A binder for this site has to solve two chemical problems at once. The target surface offers charged and polar side chains that need partners, and between them lie greasy patches, including an exposed tryptophan, that need to be covered. A side chain that suits one neighbor may sit badly beside the next.

The target was a DUF7693 domain-containing protein from Pseudomonas, and the binder was a minibinder of three helices. The effects described here are what a structure prediction model expects, and real binding may differ.

Target sequence: MTALLTARDVCQRLREAALGVLMFNRSETPADTGLVAVDIEGWRLLLDVEGGRLHHCEQCRCPDGREWHFNSRYGTDPVNLLSTWELAQIENLLKH

Starting binder sequence: MSEEEIRALAERDARSLADYVFYAPTHYGENKDDVIERIFRRMREVGADPRYAEYLYKILRSLL

The predicted pose of the binder on its target:
């Protein structure tokens, strides 16, 4: 049985990239409008990035098949769980 | 940024980081103190505002 990822799980993965513990790689292939595909050591995220600013995480899939999807109506956005400092680090990584 | 704004930001961010300190696996054989030290070492490396870092450290420690 496949459990779902939580927003906290996704937030912790982003944190480890911001802290420099895990490698953050931006995909060279652009995703659909406004979404940037990134890889954090096997975790695939679609991030809503506009003008160098990270607005939300649209979805995340880990290698074991668990997924998390943003629910704009009721969902907690893992990006909103990041500290201001960590968010700035992710935005810096997204620039390159 | 005023000192009041920096303190308020640090208080919010300390609550966020405390969640990581409690949740983070001990992949590296670290206790909470070591995780906190690694976080603040990284903040210094990237040039975080020293006032923000000081307030953040004090508040984070009080939550643990």
């Amino acid at each position: 049985m496949t459990a779902l990822l939580t927003a906290r799980d996704v937030c912790q993965r982003l944190r480890e990239a911001a802290l420099g513990v895990l490698m953050f790689n931006r995909s060279e292939t652009p995703a659909d409008t406004g979404l940037v595909a990134v890889d954090i050591e096997g975790w695939r995220l679609l991030l809503d990035v506009e003008g160098g600013r990270l607005h939300h995480c649209e979805q995340c899939r880990c290698p074991d098949g668990r997924e998390w999807h943003f629910n704009s109506r009721y969902g907690t956005d893992p990006v909103n769980l990041l500290s201001t400092w960590e968010l700035a680090q992710i935005e810096n990584l997204l620039k390159h | 940024m005023s000192e009041e704004e920096i303190r308020a930001l640090a208080e919010r961010d300390a609550r966020s980081l405390a969640d990581y300190v409690f949740y983070a696996p001990t992949h590296y054989g670290e206790n909470k103190d070591d995780v906190i030290e690694r976080i603040f070492r990284r903040m210094r490396e990237v040039g975080a505002d020293p006032r923000y870092a000081e307030y953040l450290y004090k508040i984070l420690r009080s939550l643990l």

On the target, one helix contributed Arg8, Gln12, Arg15, Glu16 and Leu19, with Val21 in the loop beyond it. A second stretch contributed Leu81, Leu82, Ser83, Thr84, Trp85, Glu86 and Gln89. The binder's helix 1 supplied most of the polar contacts: Asp19 formed a salt bridge with target Arg8, and Asp13 and Ser16 hydrogen-bonded around Thr84 and Arg15. Its helix 2 lay over the greasier ground of Leu19 and Trp85, and Tyr52 on helix 3 also touched Trp85.

Mutant 1: Asp13Asn/Ile39Leu

The predicted binding outcome for Asp13Asn/Ile39Leu, with the starting design as the point of comparison, was a loss. Asp13, on helix 1, had packed against target Ser83 and Thr84 and hydrogen-bonded to Thr84, both to its side chain and to its backbone. Ile39, on helix 2, had rested on target Leu19. Asparagine is close to aspartate in size but lacks its negative charge, and leucine is as greasy as isoleucine. The model could not place either new side chain with confidence, so the contacts do not explain the loss, and the two mutations cannot be separated. The starting design remained the working design.

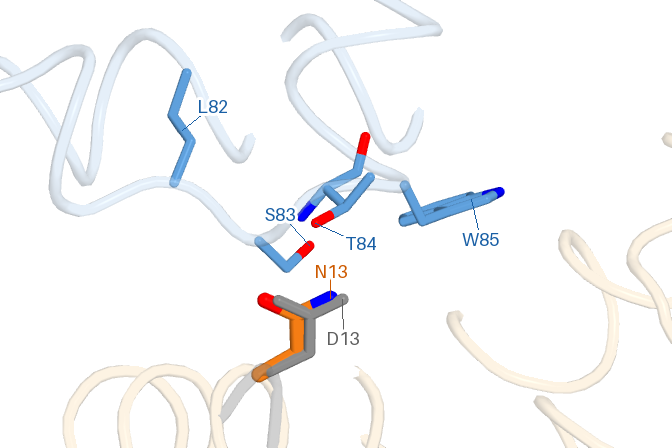
Close-up of Asp13Asn laid onto the earlier design's pose, with the old side chain in gray, the new one in orange and target residues Leu82, Ser83, Thr84 and Trp85 in blue. These views use one predicted model apiece and draw its polar contacts as dashes; the text counts only contacts that most of the models share.

Mutant 2: Ser16Ala/Met43Ile

In the Ser16Ala/Met43Ile mutant, the binder's predicted hold on the target was weaker. Ser16, on helix 1, had been well supplied with hydrogen bonds: its backbone bonded to target Arg15, and its side chain to Arg15 and to the backbone of Leu81 and Ser83. Met43, on helix 2, had packed against Trp85. Alanine removes the serine's hydroxyl, while isoleucine keeps position 43 greasy. Neither replacement settled into a trustworthy position in the model, so the cause stayed open, as did each mutation's share. The working design was unchanged.

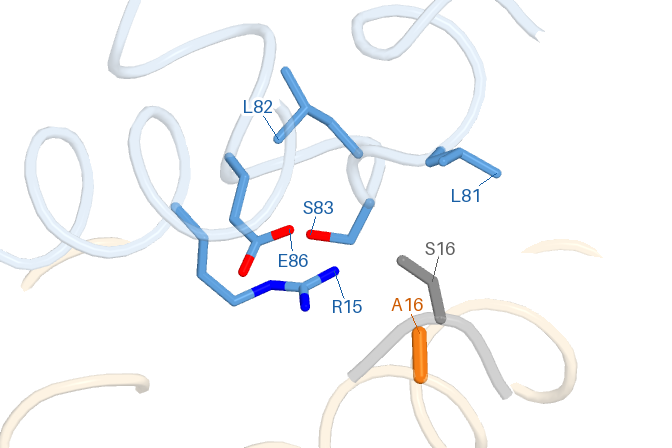
Close-up of Ser16Ala, with target residues Arg15, Leu81, Leu82, Ser83 and Glu86.

Mutant 3: Val46Ser

Introducing Val46Ser gave a large predicted improvement in binding. Val46, on helix 2, had packed against target Trp85 and Gln89. Ser46 instead formed a hydrogen bond to Trp85. Elsewhere, binder Tyr20 gained a hydrogen bond to Glu16, and the side chain of Arg42 gained one to the backbone of Leu19. A likely reason is that a small polar side chain could meet Trp85 with a hydrogen bond, which valine cannot form. Val46Ser was carried forward into the working design.

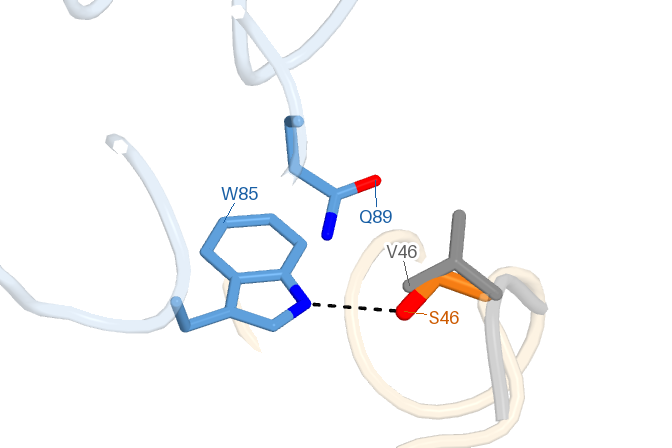
Close-up of Val46Ser, with target residues Trp85 and Gln89.

Mutant 4: Leu17Phe/Arg38Glu

The predicted binding outcome for Leu17Phe/Arg38Glu, with the working design as the point of comparison, was a large loss. Leu17, on helix 1, had packed against target Glu86; Phe17 reached further, touching Ser83 and Trp85 as well. Arg38, on helix 2, had only grazed Leu19 and Val21, and Glu38 held no steady contact at all. Around them, Asp13 lost its packing on Thr84, Asp19 its hydrogen bond to Gln12, and Tyr20 its hydrogen bond to Glu16. The larger ring may have gained its contacts at its neighbors' expense, though this pair cannot show which mutation did the harm. Neither was kept.

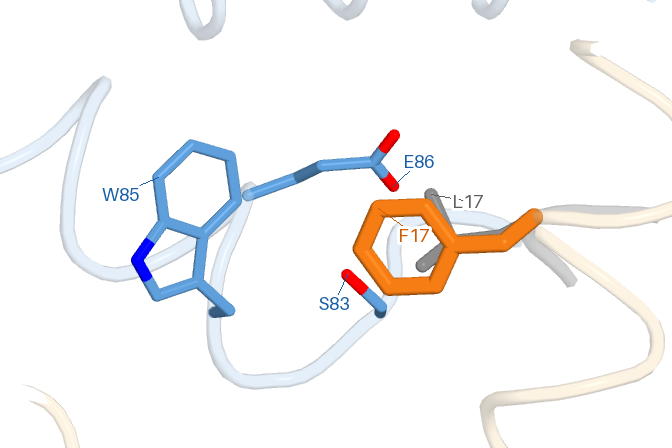
Close-up of Leu17Phe, with target residues Ser83, Trp85 and Glu86.

Mutant 5: Arg38Phe/Phe40Ile

In the Arg38Phe/Phe40Ile mutant, the binder's predicted hold on the target was stronger. Where Arg38 had made only slight contact with target Leu19 and Val21, Phe38 packed against both. Position 40, also on helix 2, had no steady contact with the target before or after. Leu17 gained packing on Ser83. The probable reason is a match of polarity, with a greasy aromatic ring replacing a charged side chain beside two greasy residues. Still, the mutations came together, and a contribution from Phe40Ile cannot be excluded. Both entered the working design.

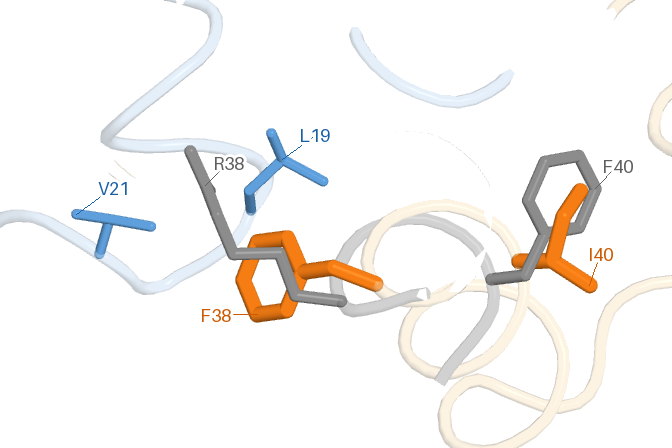
Close-up of Arg38Phe/Phe40Ile, with target residues Leu19 and Val21.

Mutant 6: Tyr20Asp

Introducing Tyr20Asp gave a large predicted decline in binding. Tyr20, on helix 1, had lain across target Arg15, Glu16 and Leu19, with a hydrogen bond to Glu16. Asp20 kept only the packing on Arg15, and its negative charge sat close to Glu86, another negative charge. Asp19 also lost its hydrogen bond to Gln12. New packing by Tyr23 on Arg8 and by Tyr28 on Leu19 did not make up the difference. The likeliest reason is the loss of the broad aromatic side chain that had spanned this mixed patch. The working design kept Tyr20.

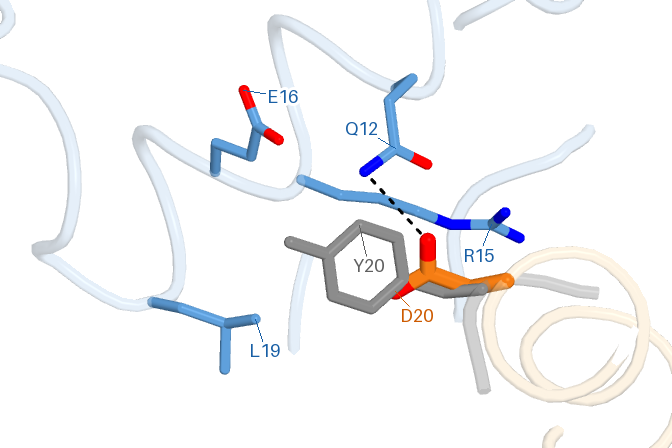
Close-up of Tyr20Asp, with target residues Gln12, Arg15, Glu16 and Leu19.

Mutant 7: Leu17Phe

The predicted binding outcome for Leu17Phe alone, with the working design as the point of comparison, was a large loss. Leu17 now packed against target Ser83 and Glu86. Phe17 kept both contacts and added Trp85, while Ser16 gained a hydrogen bond to Glu86. On contacts alone this should have looked favorable, so they do not explain the result. The mutant did show that phenylalanine was unfavorable here without any change at position 38. Leu17 stayed.

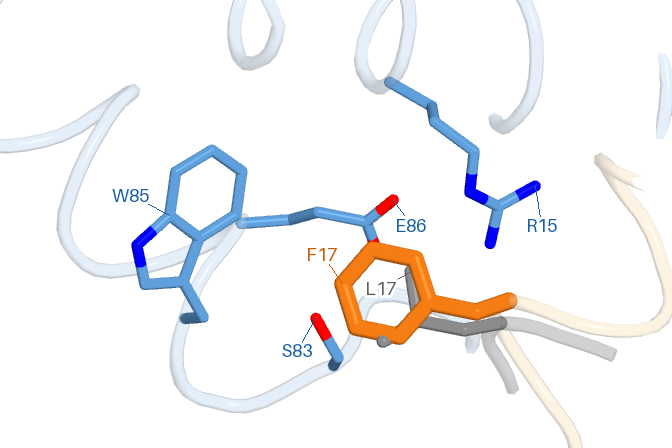
Close-up of Leu17Phe, with target residues Arg15, Ser83, Trp85 and Glu86.

Mutant 8: Asp13Arg/Leu17Met

In the Asp13Arg/Leu17Met mutant, the binder's predicted hold on the target was far weaker. Asp13 had kept its packing on target Ser83 and Thr84 and its hydrogen bonds to Thr84. Arginine is much longer and reverses the charge; methionine is greasy like leucine, but more flexible. The model gave no reliable placement for either, so the new contacts cannot be read, and the loss belongs to the pair. The working design stood.

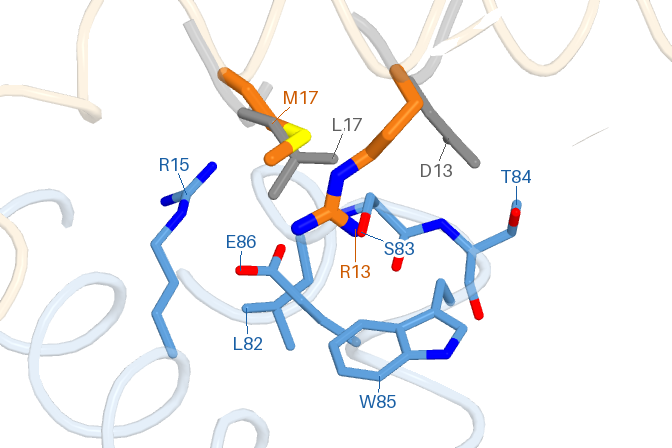
Close-up of Asp13Arg/Leu17Met laid onto the earlier design's pose, with target residues Arg15, Leu82, Ser83, Thr84, Trp85 and Glu86.

Mutant 9: Asp13His/Leu17Tyr

Introducing Asp13His/Leu17Tyr gave a large predicted decline in binding. Histidine gives up aspartate's full negative charge beside target Thr84, and tyrosine puts a large ring with a hydroxyl where Leu17 had packed against Ser83 and Glu86. Once more the new side chains could not be positioned with confidence, leaving the decline unexplained and unassigned. Asp13 and Leu17 were both retained.

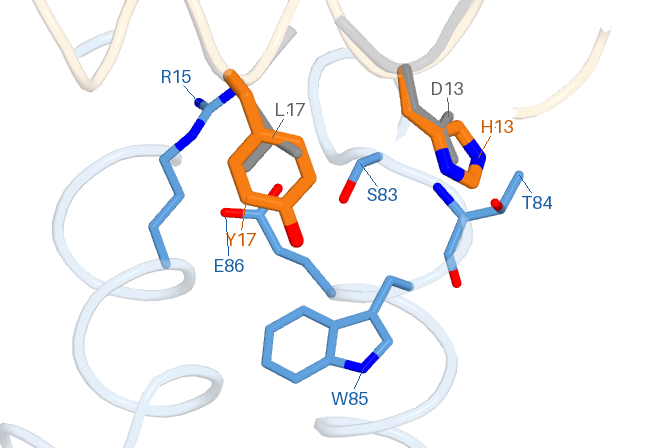
Close-up of Asp13His/Leu17Tyr laid onto the earlier design's pose, with target residues Arg15, Ser83, Thr84, Trp85 and Glu86.

Mutant 10: Tyr20Glu/Ala48Gln

The predicted binding outcome for Tyr20Glu/Ala48Gln, with the working design as the point of comparison, was a loss. Glu20 formed a salt bridge with target Arg15, but it gave up Tyr20's contacts with Glu16 and Leu19 and brought a negative charge near Glu86. In the loop after helix 2, Ala48 had scarcely met Trp85, whereas Gln48 packed against it. Tyr23 gained packing on Arg8 and a hydrogen bond to Asp9, and Tyr28 a hydrogen bond to Gln12, while Asp19 lost its own to Gln12. The salt bridge probably could not replace the tyrosine's wider coverage, although Ala48Gln may have contributed to the result. Neither mutation was adopted.

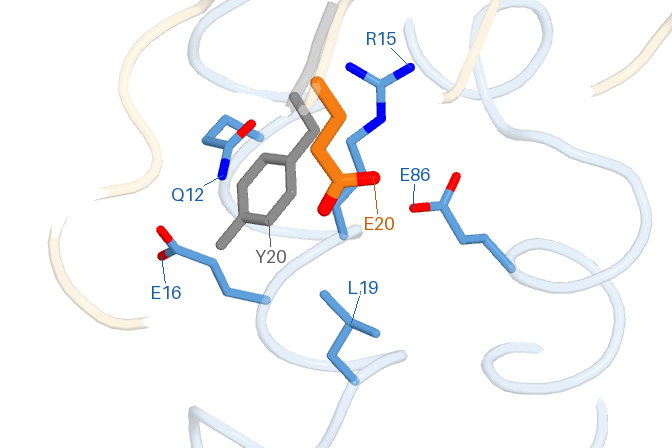
Close-up of Tyr20Glu, with target residues Gln12, Arg15, Glu16, Leu19 and Glu86.

Mutant 11: Met43Ile

In the Met43Ile mutant, the binder's predicted hold on the target was stronger. Met43 had packed against target Trp85, and Ile43 did the same, so the listed contacts do not account for the gain. Both side chains are greasy, as suits a tryptophan surface. The same mutation had appeared in a losing pair with Ser16Ala, but that was in an earlier sequence, before positions 38, 40 and 46 changed. Ile43 joined the working design.

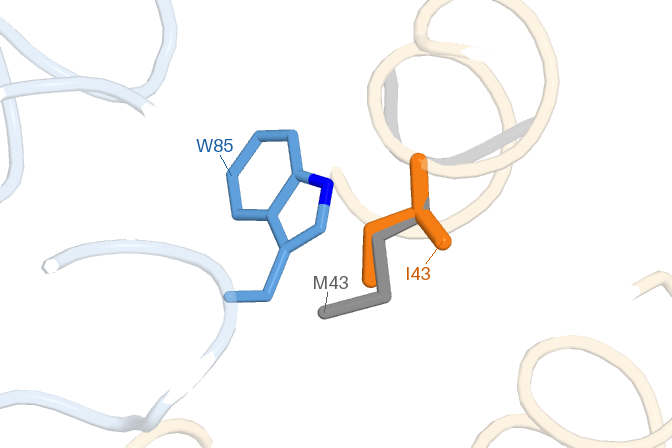
Close-up of Met43Ile, with target residue Trp85.

Mutant 12: Ser16Asn/Tyr20Ala

Introducing Ser16Asn/Tyr20Ala gave a large predicted decline in binding. Asn16 kept its backbone hydrogen bond to target Arg15, packed against Leu81, Leu82 and Ser83, and used its side chain to bond to the backbone of Leu82. It lost the serine side chain's bonds to Arg15 and to the backbone of Leu81 and Ser83. Ala20 touched only Arg15. Tyr23 and Tyr28 shifted to new partners, and Asp19 lost its hydrogen bond to Gln12. Loss of the aromatic ring at position 20 is a plausible reason, but Ser16Asn may share the blame. The working design did not change.

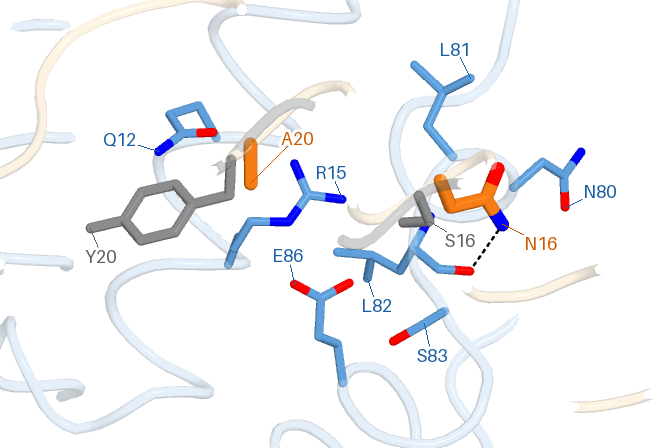
Close-up of Ser16Asn/Tyr20Ala, with target residues Gln12, Arg15, Asn80, Leu81, Leu82, Ser83 and Glu86.

Mutant 13: Ser16Ala

The predicted binding outcome for Ser16Ala alone, with the working design as the point of comparison, was a wash. Ala16 kept the backbone hydrogen bond to target Arg15 and the packing on Ser83, but lost every hydrogen bond made by the serine side chain. Those bonds apparently added little to the predicted binding, perhaps because the small alanine preserved the close fit. Ser16 was kept.

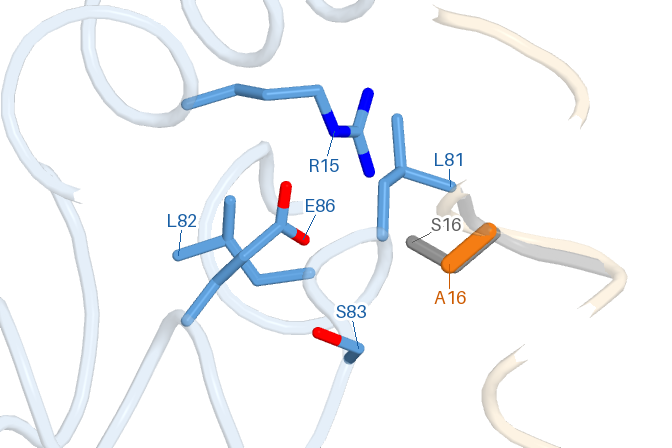
Close-up of Ser16Ala, with target residues Arg15, Leu81, Leu82, Ser83 and Glu86.

Mutant 14: Met1Pro

In the Met1Pro mutant, the binder's predicted hold on the target was essentially unchanged. Position 1 lies in the loose end before helix 1 and had no steady contact with the target, with either residue. That distance probably explains the result. Met1 stayed in place.

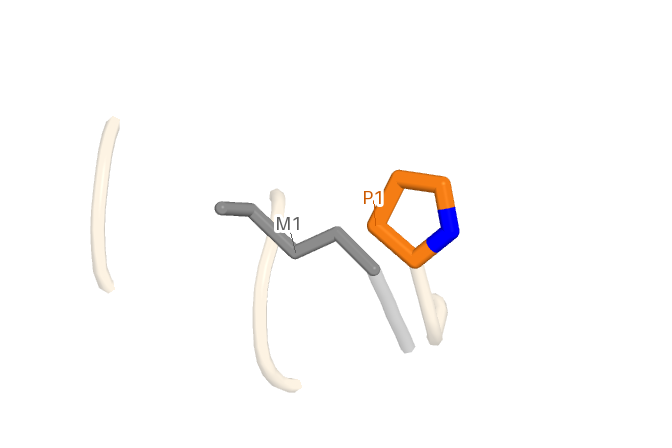
Close-up of Met1Pro, where no target residue is close enough to be drawn.

Mutant 15: Ala18Leu/Pro25Ala

Introducing Ala18Leu/Pro25Ala gave a predicted improvement in binding. Both positions are on helix 1, and neither touched the target before or after. The one recorded change was elsewhere: Ile39 packed against target Leu19, a contact seen in the starting design but missing from the working one. Any benefit was therefore probably indirect, and it cannot be divided between the two mutations. Both were carried forward.

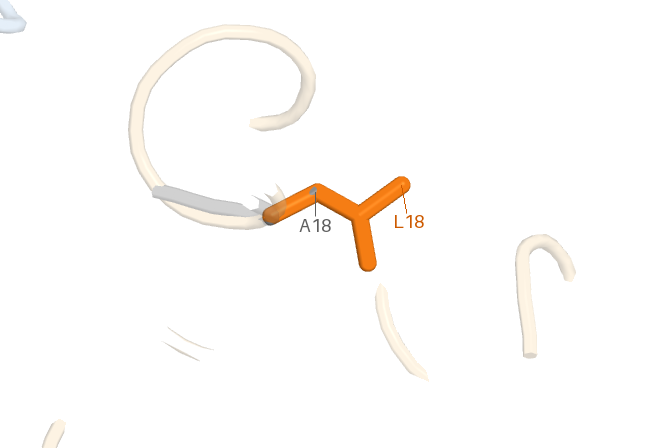
Close-up of Ala18Leu, where no target residue is close enough to be drawn.

Mutant 16: Phe38Pro/Ser46Asn

The predicted binding outcome for Phe38Pro/Ser46Asn, with the working design as the point of comparison, was a large loss. Phe38 had packed against target Leu19 and Val21; Pro38 made no steady contact. Ser46 had packed against Trp85 and hydrogen-bonded to it. Asn46 packed against Trp85 and Gln89, but its hydrogen bond went to Gln89 instead. Arg42 also lost its packing on Trp85. The missing aromatic cover over Leu19 and Val21 is a likely contributor, though the pair does not isolate it. Neither mutation was kept.

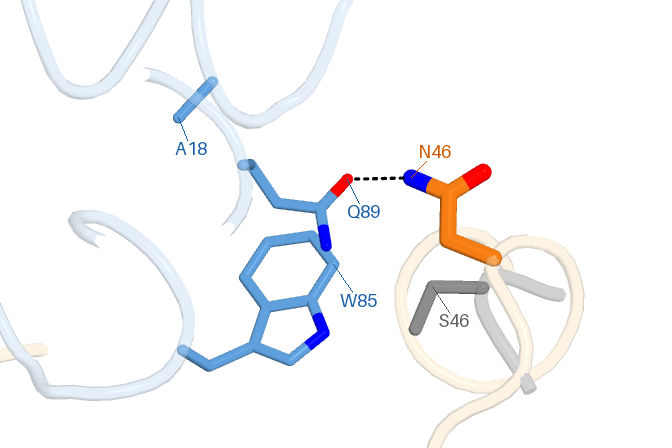
Close-up of Ser46Asn, with target residues Ala18, Trp85 and Gln89.

The overall best design was therefore the working design that carried Ala18Leu, Pro25Ala, Arg38Phe, Phe40Ile, Met43Ile and Val46Ser. It was predicted to bind far better than the starting design.

Final binder sequence: MSEEEIRALAERDARSLLDYVFYAATHYGENKDDVIEFIIRRIRESGADPRYAEYLYKILRSLL

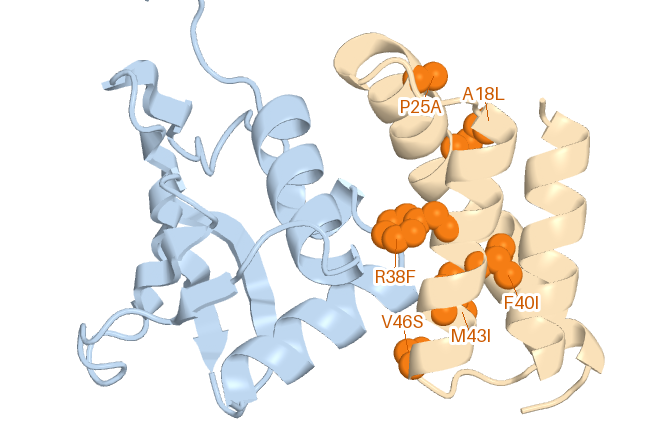
The whole final complex, with the target in pale blue, the binder in pale orange and the side chains that differ from the start shown as orange spheres.

What this target wants from a binder

The predictions favored a polar helix 1 set beside a greasier helix 2. On helix 1, position 20 called for tyrosine, which covered target Arg15, Glu16 and Leu19 together. Aspartate alone was much worse, and glutamate and alanine also lost, though each came with another mutation. Position 17 favored leucine: phenylalanine failed on its own, while methionine and tyrosine failed only alongside changes at position 13. Aspartate at 13 is the cautious choice beside Thr84, since every replacement lost, but always in company. Position 16 tolerated alanine in the later design, so a small side chain seemed sufficient there.

On helix 2, position 46 favored serine, small and polar, against Trp85. Position 43 favored greasy isoleucine over the same tryptophan, at least in the later design. Position 38 appeared to favor phenylalanine over Leu19 and Val21, although its gain came with Phe40Ile.

The main things to avoid were trading Tyr20 for a small or negatively charged side chain, putting phenylalanine at 17, and assuming that more contacts mean better binding. Leu17Phe added contacts and was still predicted to be much worse.